# Mutating a nanobody against a DUF4176 domain-containing protein

The target was a DUF4176 domain-containing protein from Enorma.

Target sequence: MVKIDAWLPVGSVVHIEGDDGLVAVTGYMQQDAGSGRLWDYVGVPYPMGWQGPGKDVMFDRESVDCLYYVGMQDEDSVRMLDMLTATEPAYYQAKYETRTELGLPVDDVKARLAACKARRS

Starting nanobody, numbered sequentially along the chain: QGQLVESGGGLVQPGGSLRLSCADAGDISSAVYMAWYRQAPGKERELVARIYRGGTTKYADFVKGRFTISRDNAKSTLYLQMNSLKPEDTAMYYCARRDSQSFLDLFDYYWGQGTRVTVSA

Here is the predicted structure of the unmutated complex.
């Protein structure tokens, strides 16, 4: 029931809607090599960790329904968050185009793009 | 090493055909995607076509069914079949390879030197 609208640091542990287990965040803005689909996060099953190719969990910010642990925050983490935020207009535009080409829902991506335009005004 | 080498460009009349080739010294099957870009004098480089590791393709709107991207993994070669060529297709054509799944690597493409296509009456 907790809405998590900020980018989470690497090492954060979350629950994803519809998943039985927890996921540790390991990366951001990942493109699936099979289809070209873009995902906000990549992570590994918690506590098992990395289990080899194809076992990574890709998920979107909107799928996170609970935050169990916030990863390490320091000046480097803040700079990474700033870079993610600065990249959002290009990223969500690409994600919108790719999801449209694949016939996937676009409502959340459109909301993210609208938010980016509002910040520039 | 790991260098991409384009060939197959030339001078053609409107309505003609060309087949561009891009030899990759590396393993083409391991790339996240391969792509063709083009650049006309005074214009920015633009996507023509992309093919992902899983086989999904994407074409720029201006292609309108005239071009086909394909690859031969055994020969480590990417192709662009160009039909119904127009003067507007005149440009340097570049082969590109992307190994990173991270969208944050926005400009980390491996590029060839290009092959020139000229379409004139």
């Amino acid at each position: 029931m907790v809405k998590i609208d900020a980018w989470l640091p690497v090492g954060s542990v979350v629950h994803i809607e519809g998943d039985d287990g927890l996921v540790a965040v390991t990366g951001y803005m990942q493109q699936d090599a099979g289809s070209g689909r873009l995902w906000d996060y990549v992570g590994v099953p918690y506590p098992m960790g990395w289990q080899g190719p194809g076992k990574d969990v890709m998920f979107d910010r909107e799928s996170v329904d609970c935050l169990y642990y916030v990863g390490m925050q320091d000046e480097d983490s803040v700079r990474m968050l700033d870079m993610l935020t600065a990249t959002e207009p290009a990223y969500y535009q690409a994600k919108y185009e790719t999801r449209t080409e694949l016939g996937l829902p676009v409502d959340d991506v459109k909301a993210r793009l609208a938010a980016c335009k509002a910040r520039r005004s | 090493q790991g260098q991409l080498v384009e060939s197959g460009g030339g001078l053609v009349q409107p309505g003609g055909s060309l087949r561009l080739s891009c030899a990759d010294a590396g393993d083409i099957s391991s790339a996240v995607y391969m792509a063709w870009y083009r650049q006309a004098p005074g214009k920015e480089r633009e996507l023509v076509a992309r093919i992902y590791r899983g086989g999904t393709t994407k074409y720029a709107d201006f292609v309108k069914g005239r071009f086909t991207i394909s690859r031969d993994n055994a020969k480590s070669t990417l192709y662009l079949q160009m039909n119904s060529l127009k003067p507007e297709d005149t440009a340097m054509y570049y082969c590109a390879r992307r190994d990173s799944q991270s969208f944050l690597d926005l400009f980390d493409y491996y590029w060839g030197q290009g092959t020139r296509v000229t379409v004139s009456a």

All structures and outcomes below were computed, with no affinity measurements behind them.

## 1. Y52→R + K58→R

Introducing Y52→R + K58→R gave much looser predicted binding than the starting design, which remained the running best. In the binder's CDR2, Y52 had hydrogen-bonded to target Q31 and rested against S35 and G36, while K58 had formed a salt bridge with target E101. The mutant could not be placed reliably. Arginine preserved the charge at 58, so the lost ring at 52 seemed the likelier cause.

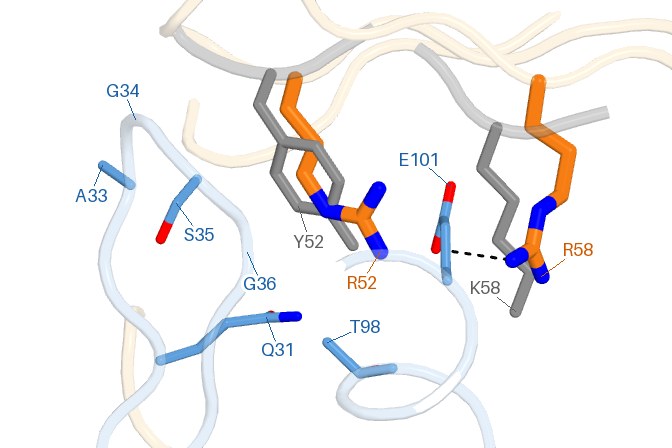
Y52→R + K58→R near target Q31, S35, G36 and E101, with old side chains gray, new ones orange and target residues blue. Dashes in these pictures mark polar contacts in a single prediction; the discussion ignores those that don't recur across predictions.

## 2. G54→A + Q101→N

Once G54→A + Q101→N was made, the binder was predicted to grip far more loosely than the running best. G54 in CDR2 and Q101 in CDR3 had formed main-chain hydrogen bonds with target A33 and Q31, respectively. No dependable complex emerged. Alanine may have restricted the loop's backbone, and asparagine may have been too short to retain glutamine's additional bond to the Q31 backbone.

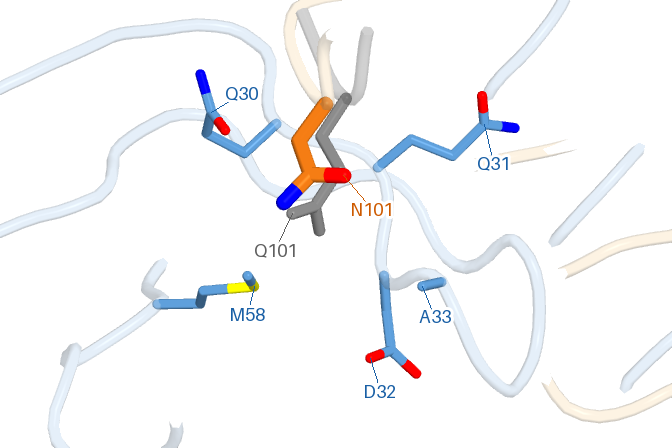
Q101→N beside target Q30, Q31, D32 and M58.

## 3. K58→H + F103→Y

In a word, the prediction for K58→H + F103→Y was worse. Binder F103 had bonded to the backbone of target M29 and nestled among M29, L38 and the helical residues T87, A90, Y91 and A94. The new arrangement was uncertain. A hydroxyl may have suited this largely nonpolar pocket poorly, and mostly neutral histidine may have given up the salt bridge to target E101.

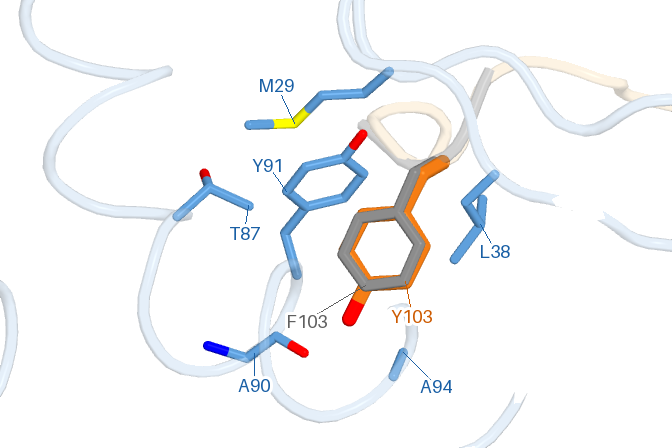
F103→Y among target M29, L38, T87, A90, Y91 and A94.

## 4. Y52→K + R53→I

With Y52→K + R53→I introduced, modelled binding was much looser. Binder R53 had leaned on target A33 and shared a main-chain hydrogen bond with it. The new contacts were unresolved, but lysine removed the ring beside target S35 and G36, and β-branched isoleucine might have distorted the adjacent backbone pairing.

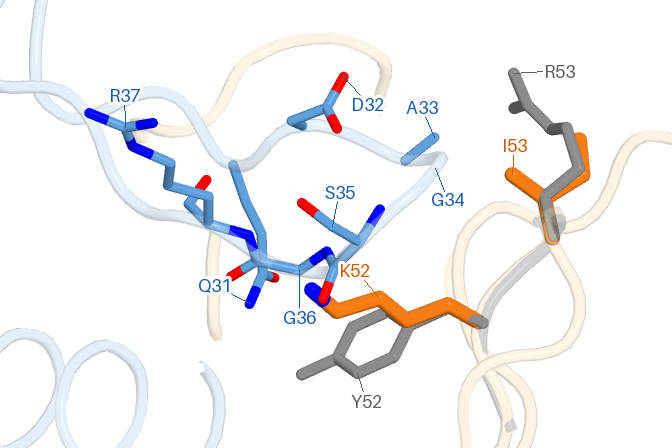
Y52→K + R53→I laid onto the earlier design's pose, beside target Q31 through R37.

## 5. R53→N + G54→Y

After R53→N + G54→Y, the binder's expected grip was far weaker than that of the running best. Both original residues had hydrogen-bonded to the backbone of target A33, and the mutant found no convincing fit. Since such bonds depend on loop shape, a bulky tyrosine in place of glycine could have disrupted them.

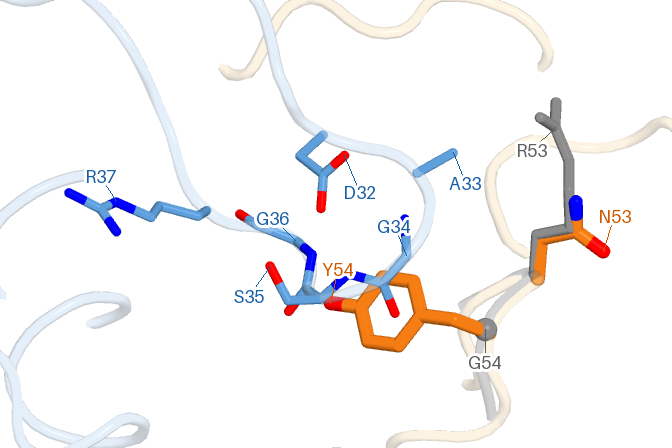
R53→N + G54→Y superimposed on the earlier design's pose, near target D32 through R37.

## 6. G55→I + F103→L

The computed verdict on G55→I + F103→L was much worse. Binder G55 had only grazed target G34, whereas F103 had filled the pocket between target M29 and the helix. No trustworthy structure resulted. Leucine may have underfilled the pocket, or isoleucine may have strained the CDR2 turn.

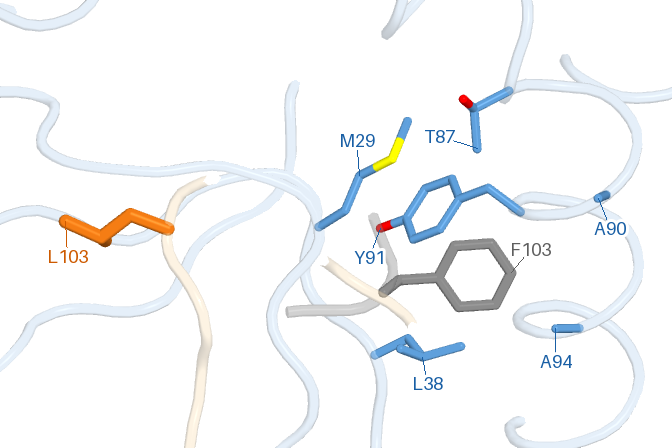
F103→L laid onto the earlier design's pose, among target M29, L38, T87 and Y91.

## 7. Y33→W + G54→P

Introducing Y33→W + G54→P loosened predicted binding greatly. Binder Y33, in CDR1, had made only marginal contact with target Q31. The mutant's position was unclear, but proline lacks an amide hydrogen and constrains the backbone, which could have upset the pairing of position 54 with target A33. The larger tryptophan may also have contributed.

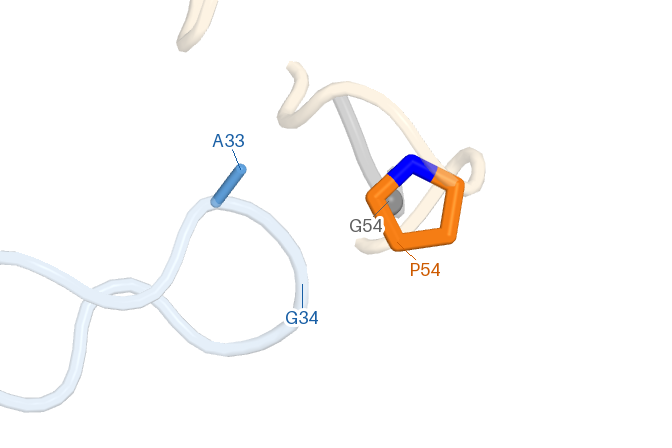
G54→P next to target A33 and G34.

## 8. G54→I + T56→Y

Once G54→I + T56→Y was in place, the modelled hold was far looser than that of the running best. Binder G54 and T56 had lain against target A33 and S35, respectively. Their replacements could not be located with confidence, though both added bulk where the two loops probably had little room.

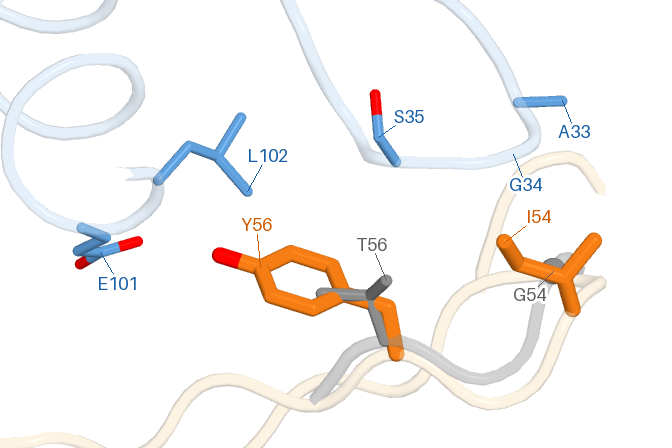
G54→I + T56→Y overlaid on the earlier design's pose, with target A33, G34, S35 and E101.

## 9. V32→L + Y52→K

In brief, V32→L + Y52→K was predicted to be far worse. Binder V32, in CDR1, had touched target A33, and leucine might have crowded that spot, although no reliable model was available to show this. As in designs 1 and 4, a flexible cation had also replaced the ring at 52, suggesting a shared cause.

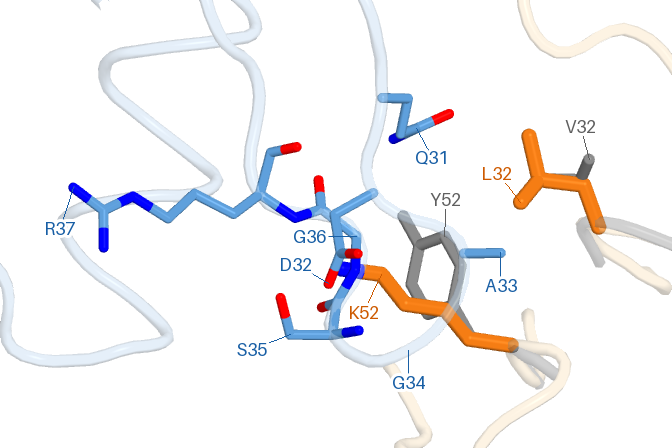
V32→L + Y52→K placed on the earlier design's pose, along target Q31 through R37.

## 10. L104→F + L106→F

Introducing L104→F + L106→F led to looser computed binding. In CDR3, L104 had fitted against target M29, L84 and T87, while L106 had no persistent partner. The resulting geometry was in doubt. The nonpolar patch may have accommodated leucine more easily than a larger, rigid ring.

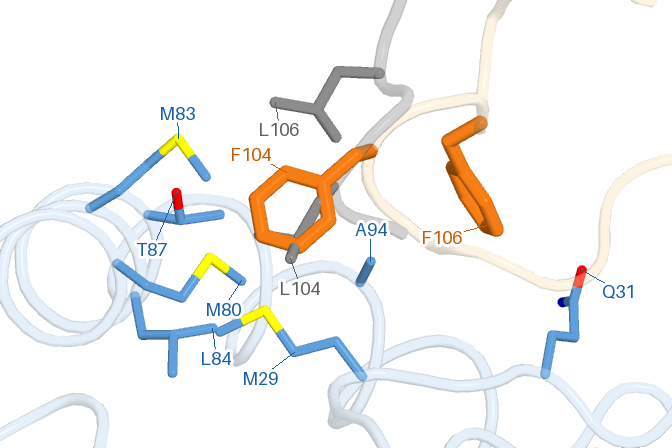
L104→F + L106→F near target M29, M80, M83, L84 and T87.

## 11. Q101→N + F103→I

With Q101→N + F103→I made, the binder was expected to grip much more loosely than the running best. The original residues had tied CDR3 to the target strand at Q31 and M29, and no credible arrangement replaced theirs. A shorter amide and a smaller, branched pocket residue could each have undermined that pairing.

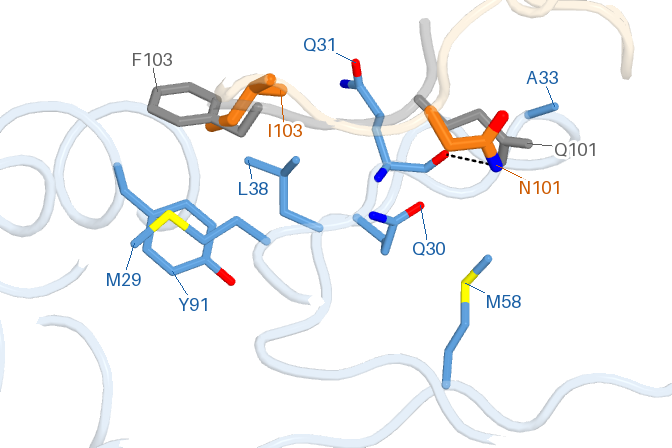
Q101→N + F103→I with target M29, Q30, Q31, L38 and Y91.

## 12. R53→L + F103→Y

Summed up, the prediction for R53→L + F103→Y was much worse. The earlier contacts with target A33 and the pocket around target Y91 could no longer be established. The drop exceeded that of design 3, which also carried F103→Y, hinting that R53→L cost more than K58→H in that setting.

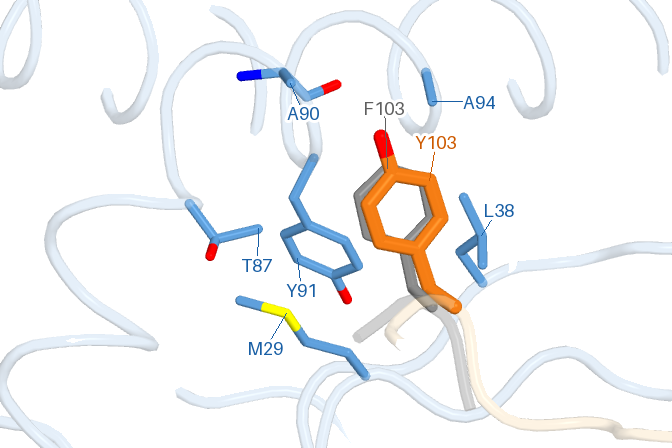
F103→Y surrounded by target M29, L38, T87, A90, Y91 and A94.

## 13. G54→S + F103→M

When G54→S + F103→M was introduced, predicted binding became much looser, and the starting design remained the running best. The mutant had no well-defined placement. Even a small side chain at 54 may have disturbed the bond to target A33, and flexible methionine lacked the flat surface that F103 had offered the pocket.

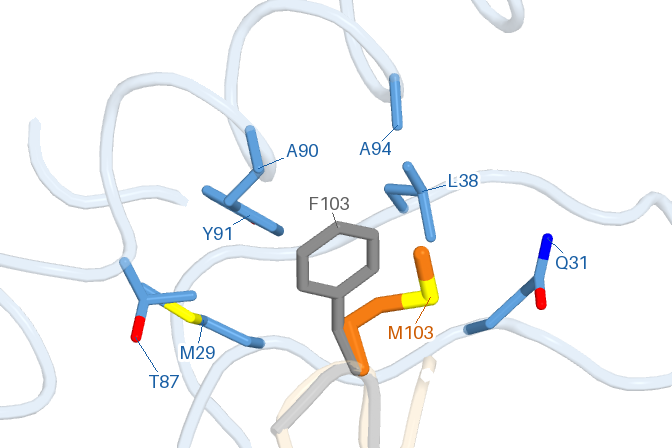
F103→M among target M29, Q31, L38, T87 and Y91.

## 14. Y52→F + K58→N

Once Y52→F + K58→N was made, the binder was predicted to grip more tightly than the running best, and both mutations were carried forward. F52 gave up the hydrogen bond to target Q31 and the contact with S35, lying instead against Q31 and G36. N58 still touched target E101, with a hydrogen bond replacing the salt bridge. Elsewhere, binder F103 lost contact with target L38. Neither the hydroxyl nor the positive charge appeared essential, although the gain could not be assigned to either mutation alone.

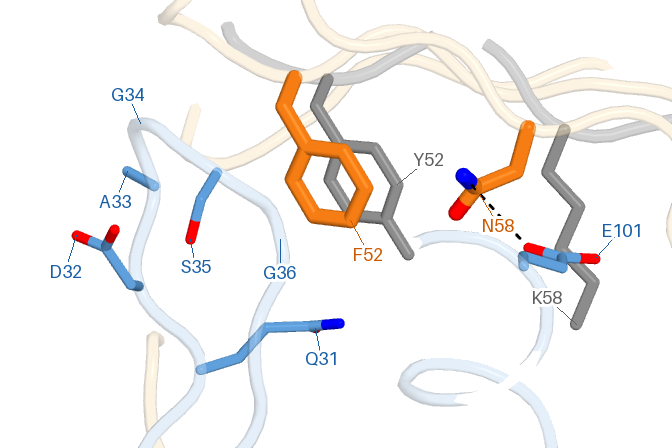
Y52→F + K58→N beside target Q31, S35, G36 and E101.

## 15. F52→S + L104→T

The modelled result of F52→S + L104→T was, in short, far worse than the new running best, and neither mutation was kept. Binder F52 had covered target Q31 and G36, and L104 had met target M29, L84 and T87. The new interface could not be defined, but smaller, polar side chains probably buried less surface at both sites.

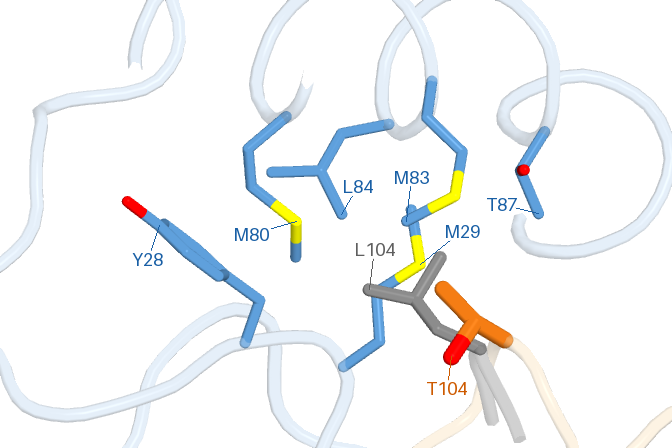
L104→T facing target M29, M80, M83, L84 and T87.

## 16. R98→K + L106→R

Introducing R98→K + L106→R gave tighter predicted binding, and this design became the running best. In CDR3, position 98 had no lasting target contact before or after, while R106 only brushed target T87 and A90. Elsewhere, binder F52 gained contact with target A33, and binder L104 with target M80. The mutated residues' own contacts did not explain the gain, which may have reflected a resettling of the loops.

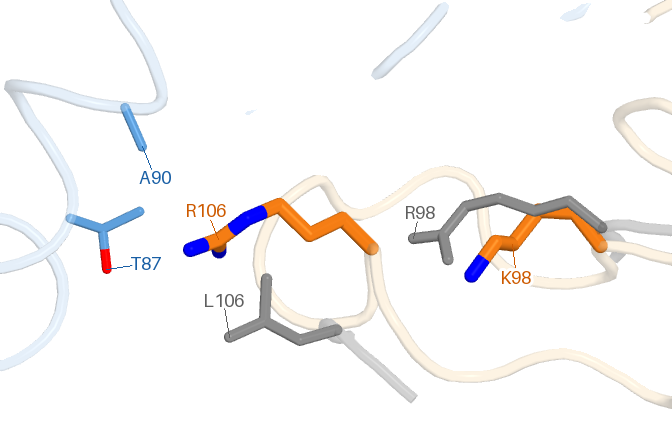
R98→K + L106→R with target T87 and A90.

## 17. T56→V + Y109→F

After T56→V + Y109→F, the computed grip was tighter than that of the running best, and both mutations were kept. In the preceding design, binder T56 had touched target S35 and hydrogen-bonded to the backbone of G34. Valine, similar in shape but nonpolar, retained only the S35 contact. Position 109 in CDR3 did not engage the target consistently with either residue, so the contacts left the improvement unexplained.

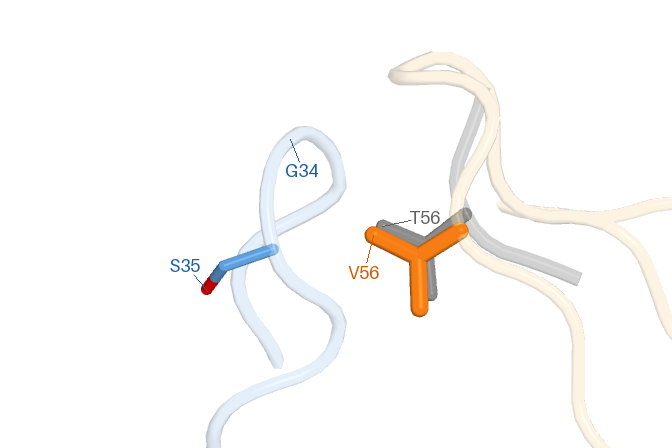
T56→V against target G34 and S35.

## The final design and what the target favors

Design 17 was the best overall and was predicted to be far better than the start. It carried Y52→F + T56→V + K58→N + R98→K + L106→R + Y109→F, and its interface was modelled with confidence.

Final sequence: QGQLVESGGGLVQPGGSLRLSCADAGDISSAVYMAWYRQAPGKERELVARIFRGGVTNYADFVKGRFTISRDNAKSTLYLQMNSLKPEDTAMYYCARKDSQSFLDRFDFYWGQGTRVTVSA

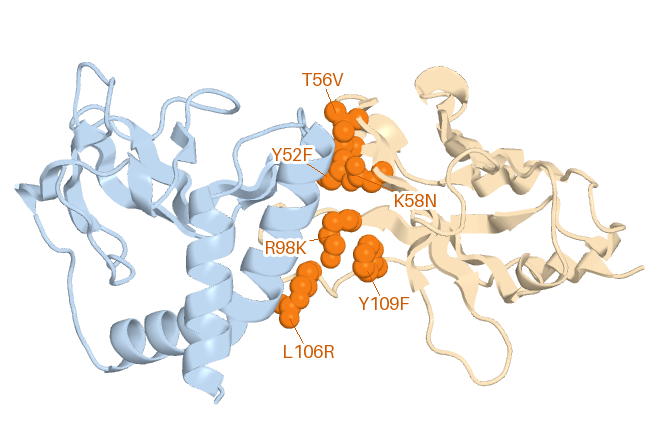
The whole final complex, with the target pale blue, the binder pale orange and side chains that differ from the start as orange spheres.

The predictions favored a binder that paired with the target's backbone along M29 to A33, using F103 for M29, Q101 for Q31, and R53 and G54 for A33. They also favored nonpolar CDR3 side chains against the helical surface: phenylalanine at 103 among target M29, T87, A90, Y91 and A94, and leucine at 104 on target M80, M83, L84 and T87.

Along target Q31 to G36, the preferred binder had an aromatic ring at 52, glycine at 54, and compact valines at 32 and 56. A neutral hydrogen-bonding residue at 58 sufficed for target E101. Gains came from modest substitutions and from changes at the edge of the interface.

The predictions disfavored designs with any side chain at 54, a charged or small polar residue at 52, a shorter amide at 101, or any of the tested replacements for R53, F103 and L104. Because mutations always came in pairs, these preferences for individual positions remain inferences.